Biochemist: The target is a heavy-metal-associated domain-containing protein from Ferrimicrobium acidiphilum.
Target sequence: MIIIGKKTQSPRRLLSVAAHNGCGKRGQRIENREGWSLEVRSVELSAMDISCNHCKNTIENGITGIAGVSSVEVDIEAKRVTVVFDESQAKTDAVLAEMEELGYPAEVIAG
Starting antibody, heavy (H:) and light (L:) variable domains, each numbered sequentially: VH: QVQLQQSGPELVRPGASVKMSCKASGYDFTYRRMHWVKQRPGQALEWIGMIYPGYDIITLNQKFRGKATLNVDKSSNTAYMQLSSLTSEDSAVYYCARFLKRPSYWGQGTTLTVSS VL: DIQMTQSPASLSASVGETVTITCRASENIDGDLTWYQQKQGKSPQLLVYNVDKLGEGVPSRFSGSGSGTQFSLKINSLQPEDFGGYFCQHHNLNGATFGGGTKLEVK

Computed backbone of the complex, before any changes:
């Protein structure tokens, strides 16, 4: 789902992946935002180590956990990943870093 | 290129605390998980926990809750682990590591000796 | 929590032999399995990731296999440099678990 516009109250770093593991770190992102706008970006990545459904599931589960990501699609045969995200919450570099952490180093496809 | 440089060996008494460090270079420290691992002489690795600096996420192995405390200093790209209430069972080599699957990176280890 | 049971704990073999080390996960880990080699006094070195993919620079005499809960590392035609410690690891976003290790010694 794509949301265009601003809310009157910014989401506090609200759904970071492990914000509730007893760390007490929920305050840093969410409490101090006065509002936000949703700017949707779609990026296509190449990841040559993708080979199977387990790879797809690992990537989809991991990347979906990044705050601001609304969809992840993995094409196993093409070895490509398409990620749609809110630029106010996520950055392409954070997506690339997570791909590497998941074991699937990736590059943005320049076309 | 990527380097994980750990602090030097520690000799401490039972009951004390110790803080060791892992300075990271060659990558974006903010968006990479840092893991800590214990290895007693001769054998098995034990996972202590993980810290994800950019999202302020800390996950600890339940065995180490109350024993280990993980922190980072983002300005110096350094991860810290403090061990408290030390006993001889805490004598081990401690590694910081990135569990990347290609490649993986491990620090050189910090030897802790707890001796009365 | 997922537990990894590795066997054997120690293994004696001669140069030129083929050996197999196994790990069993307490539940399905969907191929999130890594093998490390560790020489005495050194940090672990990656051998195999994602069950069956060789790490960079790892000789082809190493191979991994398995699925679900049962995994193996096979070393064909052992070389003198292959003696040492071996560990399996399960790792995901929530944590990691290591097998108990296998000490591979020259016979």
């Amino acid at each position: 789902m794509i949301i265009i516009g601003k809310k009157t109250q910014s989401p506090r770093r609200l759904l970071s992946v492990a914000a509730h593991n007893g760390c007490g770190k929920r305050g840093q992102r969410i409490e101090n935002r006065e509002g936000w706008s949703l700017e949707v970006r779609s990026v296509e990545l190449s990841a040559m180590d993708i080979s199977c459904n387990h790879c797809k599931n690992t990537i989809e589960n991991g990347i979906t956990g990044i705050a601001g990501v609304s969809s992840v699609e993995v094409d196993i045969e093409a070895k490509r990943v398409t990620v749609v995200f809110d630029e106010s919450q996520a950055k392409t570099d954070a997506v690339l870093a997570e791909m590497e952490e998941l074991g699937y180093p990736a590059e943005v496809i320049a076309g | 290129q990527v380097q994980l440089q750990q602090s030097g060996p520690e000799l401490v008494r039972p009951g004390a605390s110790v803080k060791m460090s892992c300075k990271a270079s060659g990558y974006d420290f903010t968006y990479r998980r840092m893991h800590w691992v214990k290895q007693r002489p001769g054998q098995a690795l034990e996972w202590i926990g993980m810290i994800y600096p950019g999202y302020d996420i800390i996950t600890l192995n339940q065995k180490f809750r109350g024993k280990a405390t993980l922190n980072v200093d983002k300005s110096s790209n350094t991860a810290y682990m403090q061990l408290s209430s030390l006993t001889s069972e805490d004598s081990a080599v401690y590694y910081c590591a990135r569990f990347l699957k290609r490649p993986s990176y491990w620090g050189q280890g910090t030897t802790l000796t707890v001796s009365s | 929590d997922i537990q990894m049971t590795q066997s054997p704990a120690s293994l004696s073999a001669s140069v030129g032999e083929t050996v197999t080390i196994t790990c069993r996960a307490s539940e399905n880990i969907d191929g999130d399995l890594t093998w490390y080699q560790q020489k005495q006094g050194k940090s672990p070195q990656l051998l195999v990731y994602n069950v069956d993919k060789l790490g960079e620079g790892v000789p082809s005499r190493f191979s991994g296999s398995g699925s679900g809960t049962q995994f193996s590392l096979k070393i064909n035609s052992l070389q003198p440099e292959d003696f040492g410690g071996y560990f399996c690891q399960h790792h995901n976003l929530n944590g990691a678990t290591f097998g108990g290790g296998t000490k591979l010694e020259v016979k």
Both the structures and the verdicts we discuss are computed: each outcome reflects how a prediction model scores the interface, and no assay stands behind it. The first trial is L:Asp30 to Tyr, in CDR-L1. What does this mutation do?

Structural biologist: The modelled interface improves, so this design becomes the current lead. L:Asp30 already lies against target His54, a helix residue, and L:Tyr30 occupies the same neighbourhood after a shift in the overall pose. The partner is unchanged, then, but the side chain meeting it is now large and aromatic instead of small and charged. A likely reason for the gain is that an aromatic ring offers the histidine ring a broader surface.

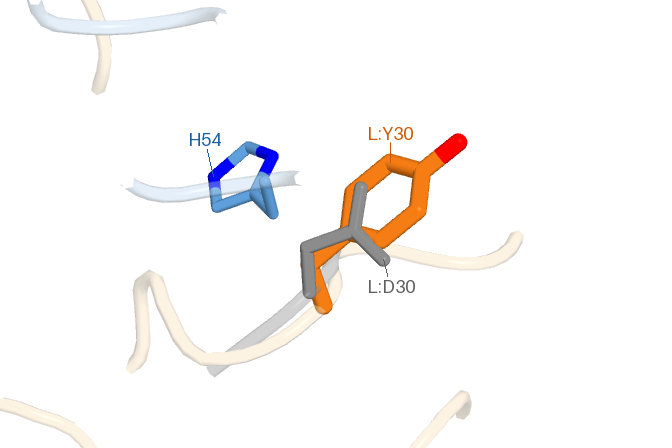
Close-up of L:Asp30 to Tyr, with the old side chain in gray, the new one in orange and target His54 in blue. These views use one predicted model apiece and draw its polar contacts as dashes; the text follows the consensus of the predictions, so the two can differ.

Biochemist: The next trial stays at that position, with L:Tyr30 to Gln. That exchanges an aromatic side chain for a polar, uncharged one.

Structural biologist: Here the modelled interface deteriorates, and the current lead keeps L:Tyr30. In the lead, that tyrosine rests against target His54. With glutamine, the model can't place the complex reliably, so there is no trustworthy new contact to describe. Glutamine can hydrogen-bond, but it has no ring, and that loss probably matters beside a histidine. As this is a single mutation, the result belongs to position 30 alone.

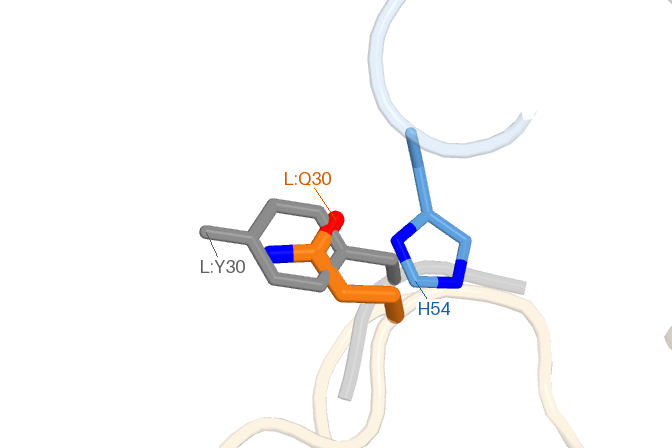
Close-up of L:Tyr30 to Gln, with target His54.

Biochemist: Now two heavy-chain mutations together: H:Tyr31 to Ile in CDR-H1 and H:Arg102 to Tyr in CDR-H3.

Structural biologist: The modelled interface is essentially unchanged, and the current lead stays. H:Tyr31 makes only light contact with target Ala97 and Glu101, whereas H:Ile31 sits more firmly against Ala94 and Ala97. That fits simple chemistry, a greasy side chain against two alanines. Meanwhile H:Arg102, which grazes target Pro105, gives way to a tyrosine with no lasting partner. The pose also moves, and neighbouring H:Arg32 loses its packing against Glu101. Gains and losses may roughly cancel, but the paired trial can't give either mutation its own verdict.

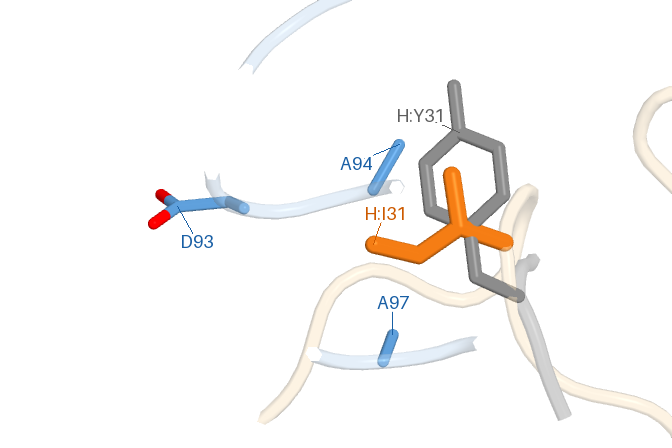
Close-up of H:Tyr31 to Ile, with target Asp93, Ala94 and Ala97.

Biochemist: Another CDR-H1 pair follows: H:Tyr31 to His and H:Arg33 to Asn.

Structural biologist: The modelled interface deteriorates badly, so neither mutation is carried forward. H:Arg33 has a lot to lose. In the lead its positive side chain forms salt bridges with target Glu98 and Glu101, and its own backbone hydrogen-bonds to Glu101. Asparagine is neutral and can't replace those salt bridges, which is a probable cause of the damage. H:Tyr31 has only slight contacts at this stage, but the histidine's share remains unknown. The model offers no dependable placement for the double mutant, so its contacts can't be read.

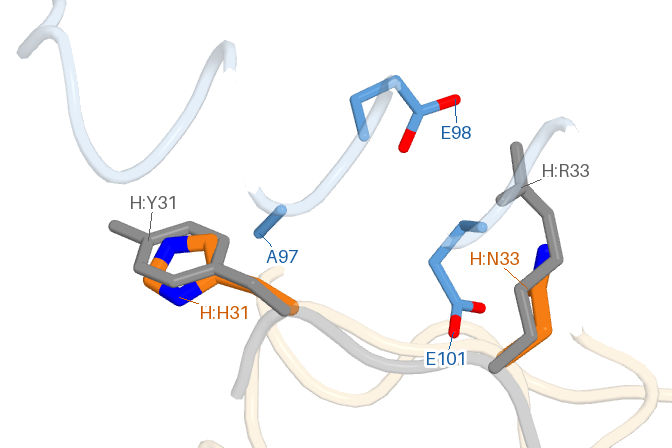
Close-up of H:Tyr31 to His and H:Arg33 to Asn, the variant laid onto the earlier design's pose, with target Ala97, Glu98 and Glu101.

Biochemist: Moving to CDR-H3, the trial is H:Leu100 to Trp, which puts a much larger aromatic side chain in place of leucine.

Structural biologist: It leaves the modelled interface about where it was, and the current lead stands. H:Leu100 lies against target Glu101; H:Trp100 lies against Glu100 instead, in a shifted pose. Elsewhere, H:Tyr31 now packs against Ala97 and L:Leu93 against Asn61. Those look like useful additions, yet the outcome doesn't follow them, and the contacts don't explain why. The extra bulk may simply exchange one acidic neighbour for another.

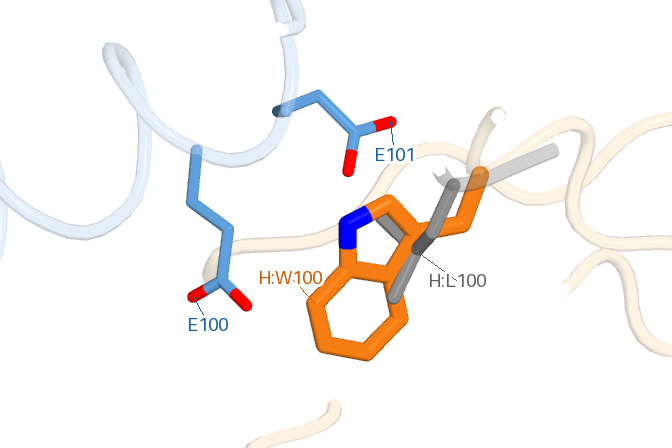
Close-up of H:Leu100 to Trp, with target Glu100 and Glu101.

Biochemist: One residue along, H:Lys101 to Gln replaces a positive charge with a neutral amide.

Structural biologist: The modelled interface improves, and H:Gln101 joins the current lead. The lysine packs against target Gly103, in a loop, while the glutamine hydrogen-bonds to Glu101. Around it, L:Asn50 gains a hydrogen bond to the backbone of Gly103 and L:Leu93 gains packing on Asn61, though H:Leu100 lets go of Glu101. An amide can plausibly serve an acidic partner through hydrogen bonding. Why that should beat a positively charged lysine near so many glutamates isn't clear from the contacts.

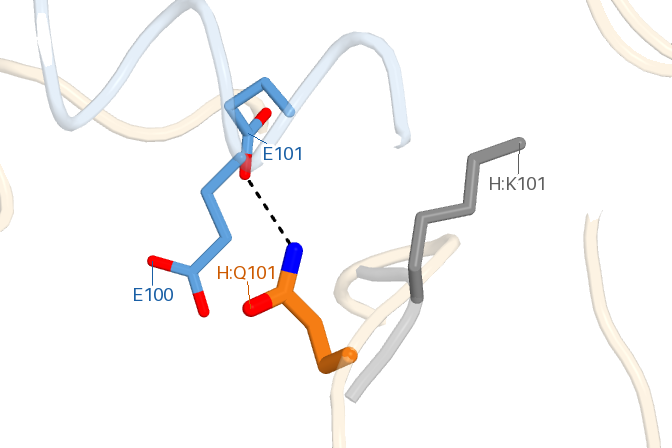
Close-up of H:Lys101 to Gln, the old binder laid onto the new pose, with target Glu100 and Glu101.

Biochemist: Then comes a pair across both chains: H:Leu100 to Asp in CDR-H3 and L:Asn94 to Tyr in CDR-L3.

Structural biologist: This pair sharply worsens the modelled interface, and the current lead is kept. Before the change, H:Leu100 packs against target Leu102, one greasy side chain on another, and L:Asn94 has no settled partner. Afterwards the model finds no reliable arrangement. Aspartate can't supply the same greasy contact, but a bulky tyrosine arrives at the same time. The trial doesn't show which mutation does the harm, or whether it takes both.

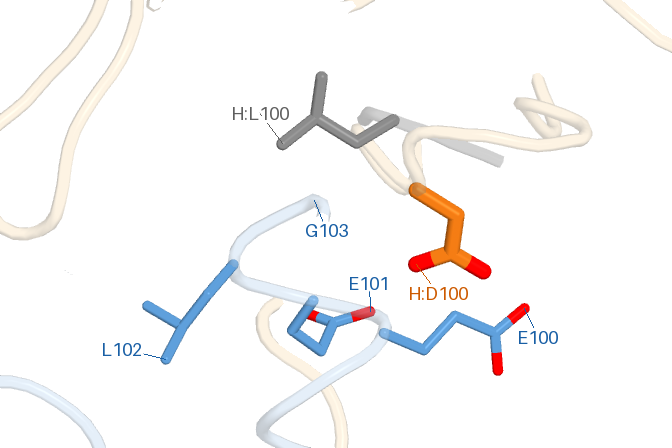
Close-up of H:Leu100 to Asp, the variant laid onto the earlier design's pose, with target Glu100, Glu101, Leu102 and Gly103.

Biochemist: Another cross-chain pair: H:Tyr55 to Asn in CDR-H2, and L:Asp32 to Glu in CDR-L1.

Structural biologist: The modelled interface improves, and both mutations enter the current lead. H:Tyr55 packs against target Ile66, in a loop, while the smaller H:Asn55 only skims Gly65. L:Glu32 keeps what L:Asp32 has, a hydrogen bond to His54 and packing against it. That makes sense, because the acid is retained on a slightly longer side chain. H:Tyr31 also gains contacts with Asp93 and Ala97, while H:Tyr52 loses its hydrogen bond to Glu98. The credit has to be shared between the two mutations.

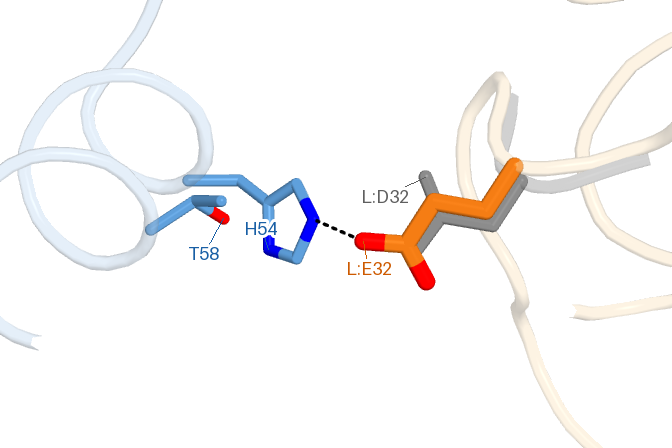
Close-up of L:Asp32 to Glu, the old binder laid onto the new pose, with target His54 and Thr58.

Biochemist: Back at H:Leu100, this time to Arg. That places a positive charge in CDR-H3.

Structural biologist: No real change in the modelled interface, so the current lead remains. Both the leucine and the arginine only brush target Glu100 and Glu101, even though the pose shifts. Opposite charges ought to attract here, but the arginine forms no salt bridge in the model. That probably explains why the added charge earns nothing.

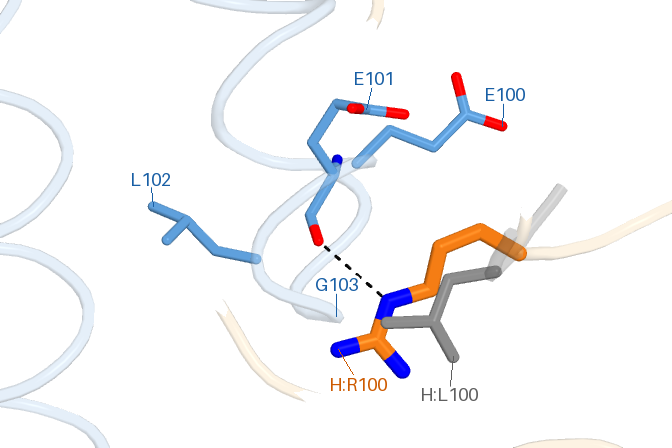
Close-up of H:Leu100 to Arg, the old binder laid onto the new pose, with target Glu100, Glu101, Leu102 and Gly103.

Biochemist: The next pair is H:Ile57 to Lys in CDR-H2 with H:Leu100 to Asp in CDR-H3.

Structural biologist: The modelled interface improves, and the pair becomes part of the current lead. The contacts give little explanation. Position 57 has no settled target partner before or after, and H:Asp100 gives up the leucine's light touch on Glu100 and Glu101. The one clear gain is elsewhere, where L:Leu93 now packs against target Gly62. H:Asp100 is evidently tolerated in this setting, so the earlier failure with L:Tyr94 can't be read as a general rule against it. Which of the two mutations helps remains open.

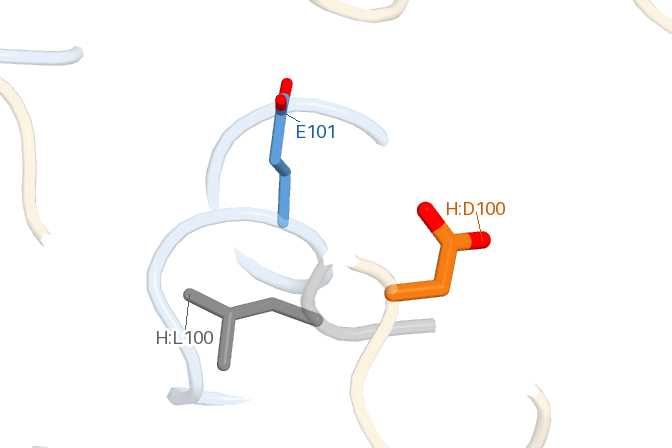
Close-up of H:Leu100 to Asp, with target Glu101.

Biochemist: Next, H:Arg32 to Asn in CDR-H1 is combined with L:Glu32 to Leu in CDR-L1. Both mutations remove a charge.

Structural biologist: The modelled interface deteriorates severely, and the current lead is untouched. H:Arg32 is a busy residue: a salt bridge with target Glu100, a side-chain hydrogen bond to the backbone of Ala97, and packing on Ala97 and Glu101. L:Glu32 hydrogen-bonds to His54 and packs against it. Asparagine can't form the salt bridge, and leucine's side chain can't hydrogen-bond, so both losses are plausible causes. The model has no dependable pose for the variant, and the trial doesn't separate the two.

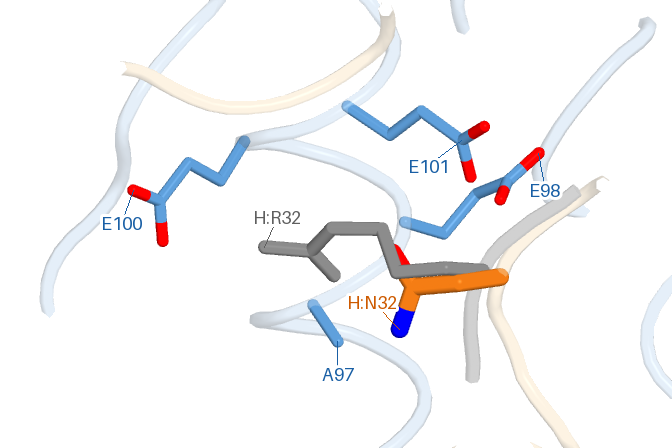
Close-up of H:Arg32 to Asn, the variant laid onto the earlier design's pose, with target Ala97, Glu98, Glu100 and Glu101.

Biochemist: H:Asn55 to Gln and L:Tyr30 to Met come together next. One lengthens an amide side chain, and the other replaces an aromatic ring with a flexible greasy chain.

Structural biologist: A large deterioration in the modelled interface, so the current lead holds. In that lead, the side chain of H:Asn55 hydrogen-bonds to the backbone of target Gly65; H:Gln55 merely grazes that glycine. L:Met30 still packs against His54, but L:Glu32 loses its packing there, and L:Leu93 comes away from Asn61 and Gly62. H:Asp100 also ends up near Glu100, a like-charge pairing. New contacts from H:Arg102 to Pro105 and L:Lys53 to Asp49 don't make up for this. Glutamine keeps the amide, so its extra length may be what costs the hydrogen bond, but the blame can't be divided.

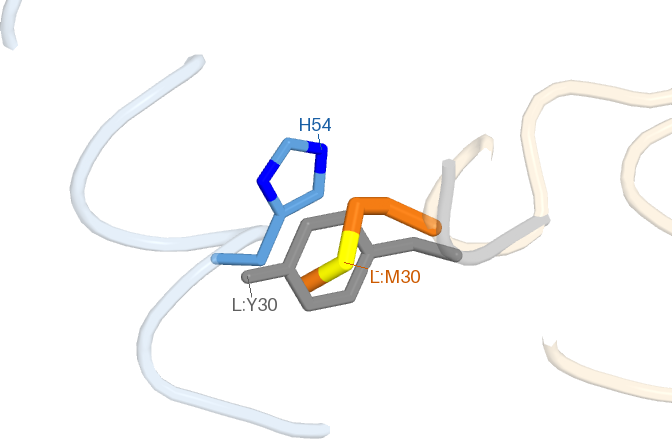
Close-up of L:Tyr30 to Met, with target His54.

Biochemist: The same two positions change again, H:Asn55 to Tyr and L:Tyr30 to Asp. Those are the residues the starting design has there.

Structural biologist: The modelled interface again deteriorates by a wide margin, and the current lead is retained. The lead's hydrogen bond from H:Asn55 to the Gly65 backbone and its tyrosine packing on His54 are both put at risk, and no reliable pose emerges to show what replaces them. Losing the ring at L:30 probably contributes, since aspartate is small and charged. How much H:Tyr55 adds to the damage is unknown.

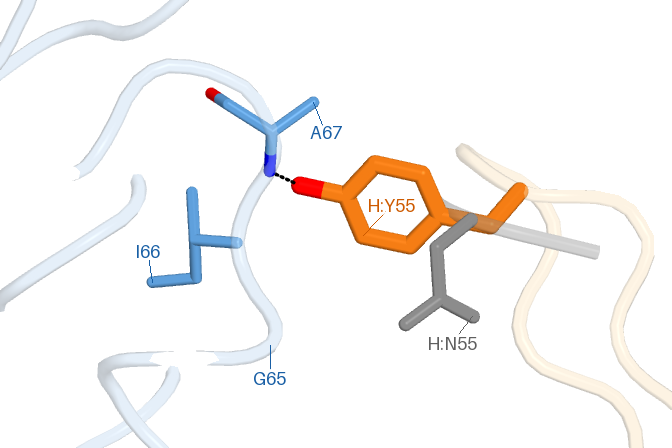
Close-up of H:Asn55 to Tyr, with target Gly65, Ile66 and Ala67.

Biochemist: And H:Asn55 to Thr with L:Tyr30 to Ser? Both replacements are small and carry a hydroxyl.

Structural biologist: That too is much worse for the modelled interface, and nothing is carried forward. The contacts at stake are the same, target Gly65 for the heavy chain and His54 for the light chain, and once more the model can't settle on a pose. Serine is far too small to cover the histidine as tyrosine does, which is a likely part of the problem. Threonine's effect can't be isolated.

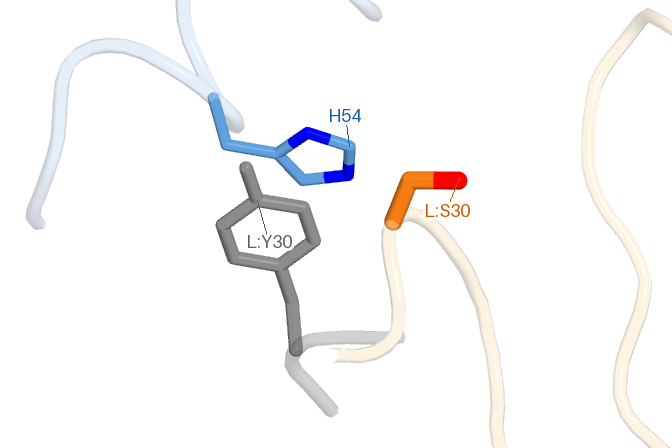
Close-up of L:Tyr30 to Ser, the variant laid onto the earlier design's pose, with target His54.

Biochemist: The next trial is L:Gly55 to Ala in CDR-L2, which adds a single methyl group.

Structural biologist: The modelled interface barely registers it, and the current lead stays as it is. Neither glycine nor alanine has a settled target contact at this position, so a small change there plausibly has little to act on.

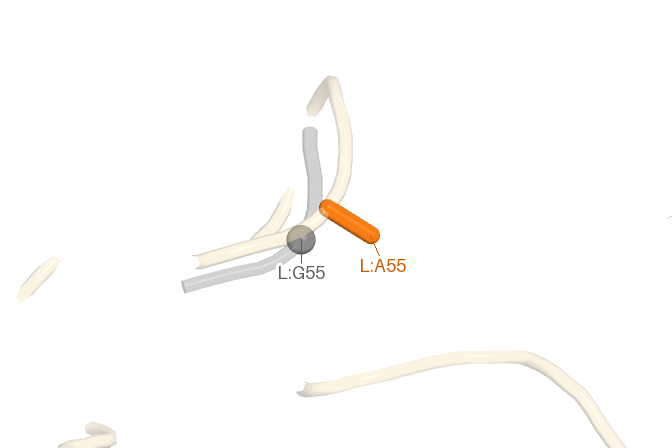
Close-up of L:Gly55 to Ala, with no target residue close enough to be drawn.

Biochemist: That was the last trial. Which design finishes best, and how does it compare with the start?

Structural biologist: The best is the lead set by H:Ile57 to Lys with H:Leu100 to Asp. It also carries H:Tyr55 to Asn, H:Lys101 to Gln, L:Asp30 to Tyr and L:Asp32 to Glu. Its modelled interface is far better than the starting one, though the model's confidence in it is only moderate.
Final antibody: VH: QVQLQQSGPELVRPGASVKMSCKASGYDFTYRRMHWVKQRPGQALEWIGMIYPGNDKITLNQKFRGKATLNVDKSSNTAYMQLSSLTSEDSAVYYCARFDQRPSYWGQGTTLTVSS VL: DIQMTQSPASLSASVGETVTITCRASENIYGELTWYQQKQGKSPQLLVYNVDKLGEGVPSRFSGSGSGTQFSLKINSLQPEDFGGYFCQHHNLNGATFGGGTKLEVK

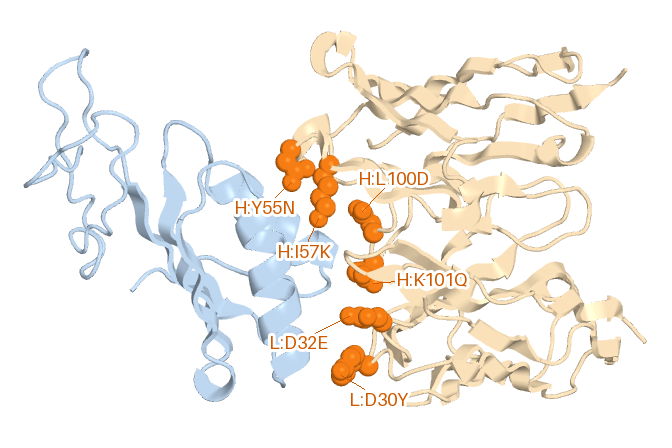
The whole final complex, with the target in pale blue, the binder in pale orange and the side chains that differ from the start as orange spheres.

Biochemist: What, then, does this target want from a binder?

Structural biologist: The predictions favor positive charge facing the acidic helix residues. H:Arg32 pairs with target Glu100, and H:Arg33 with Glu98 and Glu101. Replacing either with asparagine goes with a severe loss, though each time alongside another mutation, so keeping both arginines is the cautious choice.

Around His54, they favor an aromatic side chain at L:30 and an acidic one at L:32. The case for tyrosine at L:30 is the firmest, because it improves the interface alone and glutamine alone worsens it. At L:32, aspartate and glutamate both keep the hydrogen bond; leucine fails, but only in a pair.

H:Asn55 suits the Gly65 backbone. Glutamine, tyrosine and threonine all do badly there, but always together with a change at L:30. L:Leu93 offers a greasy surface to Asn61, Gly62 and Leu102, and H:Tyr31 packs on Asp93, Ala94 and Ala97; isoleucine at H:31 is roughly neutral in its pair.

In CDR-H3, H:Gln101 is a gain by itself, although in the final model it packs on Gly103 and no longer hydrogen-bonds to Glu101. H:100 is more permissive: tryptophan and arginine change little, and aspartate's result depends on what accompanies it. So the predictions favor leaving the arginines and the His54 contacts alone, and exploring where the binder has no settled contact. Even there, a neutral result is no guarantee for the next mutation.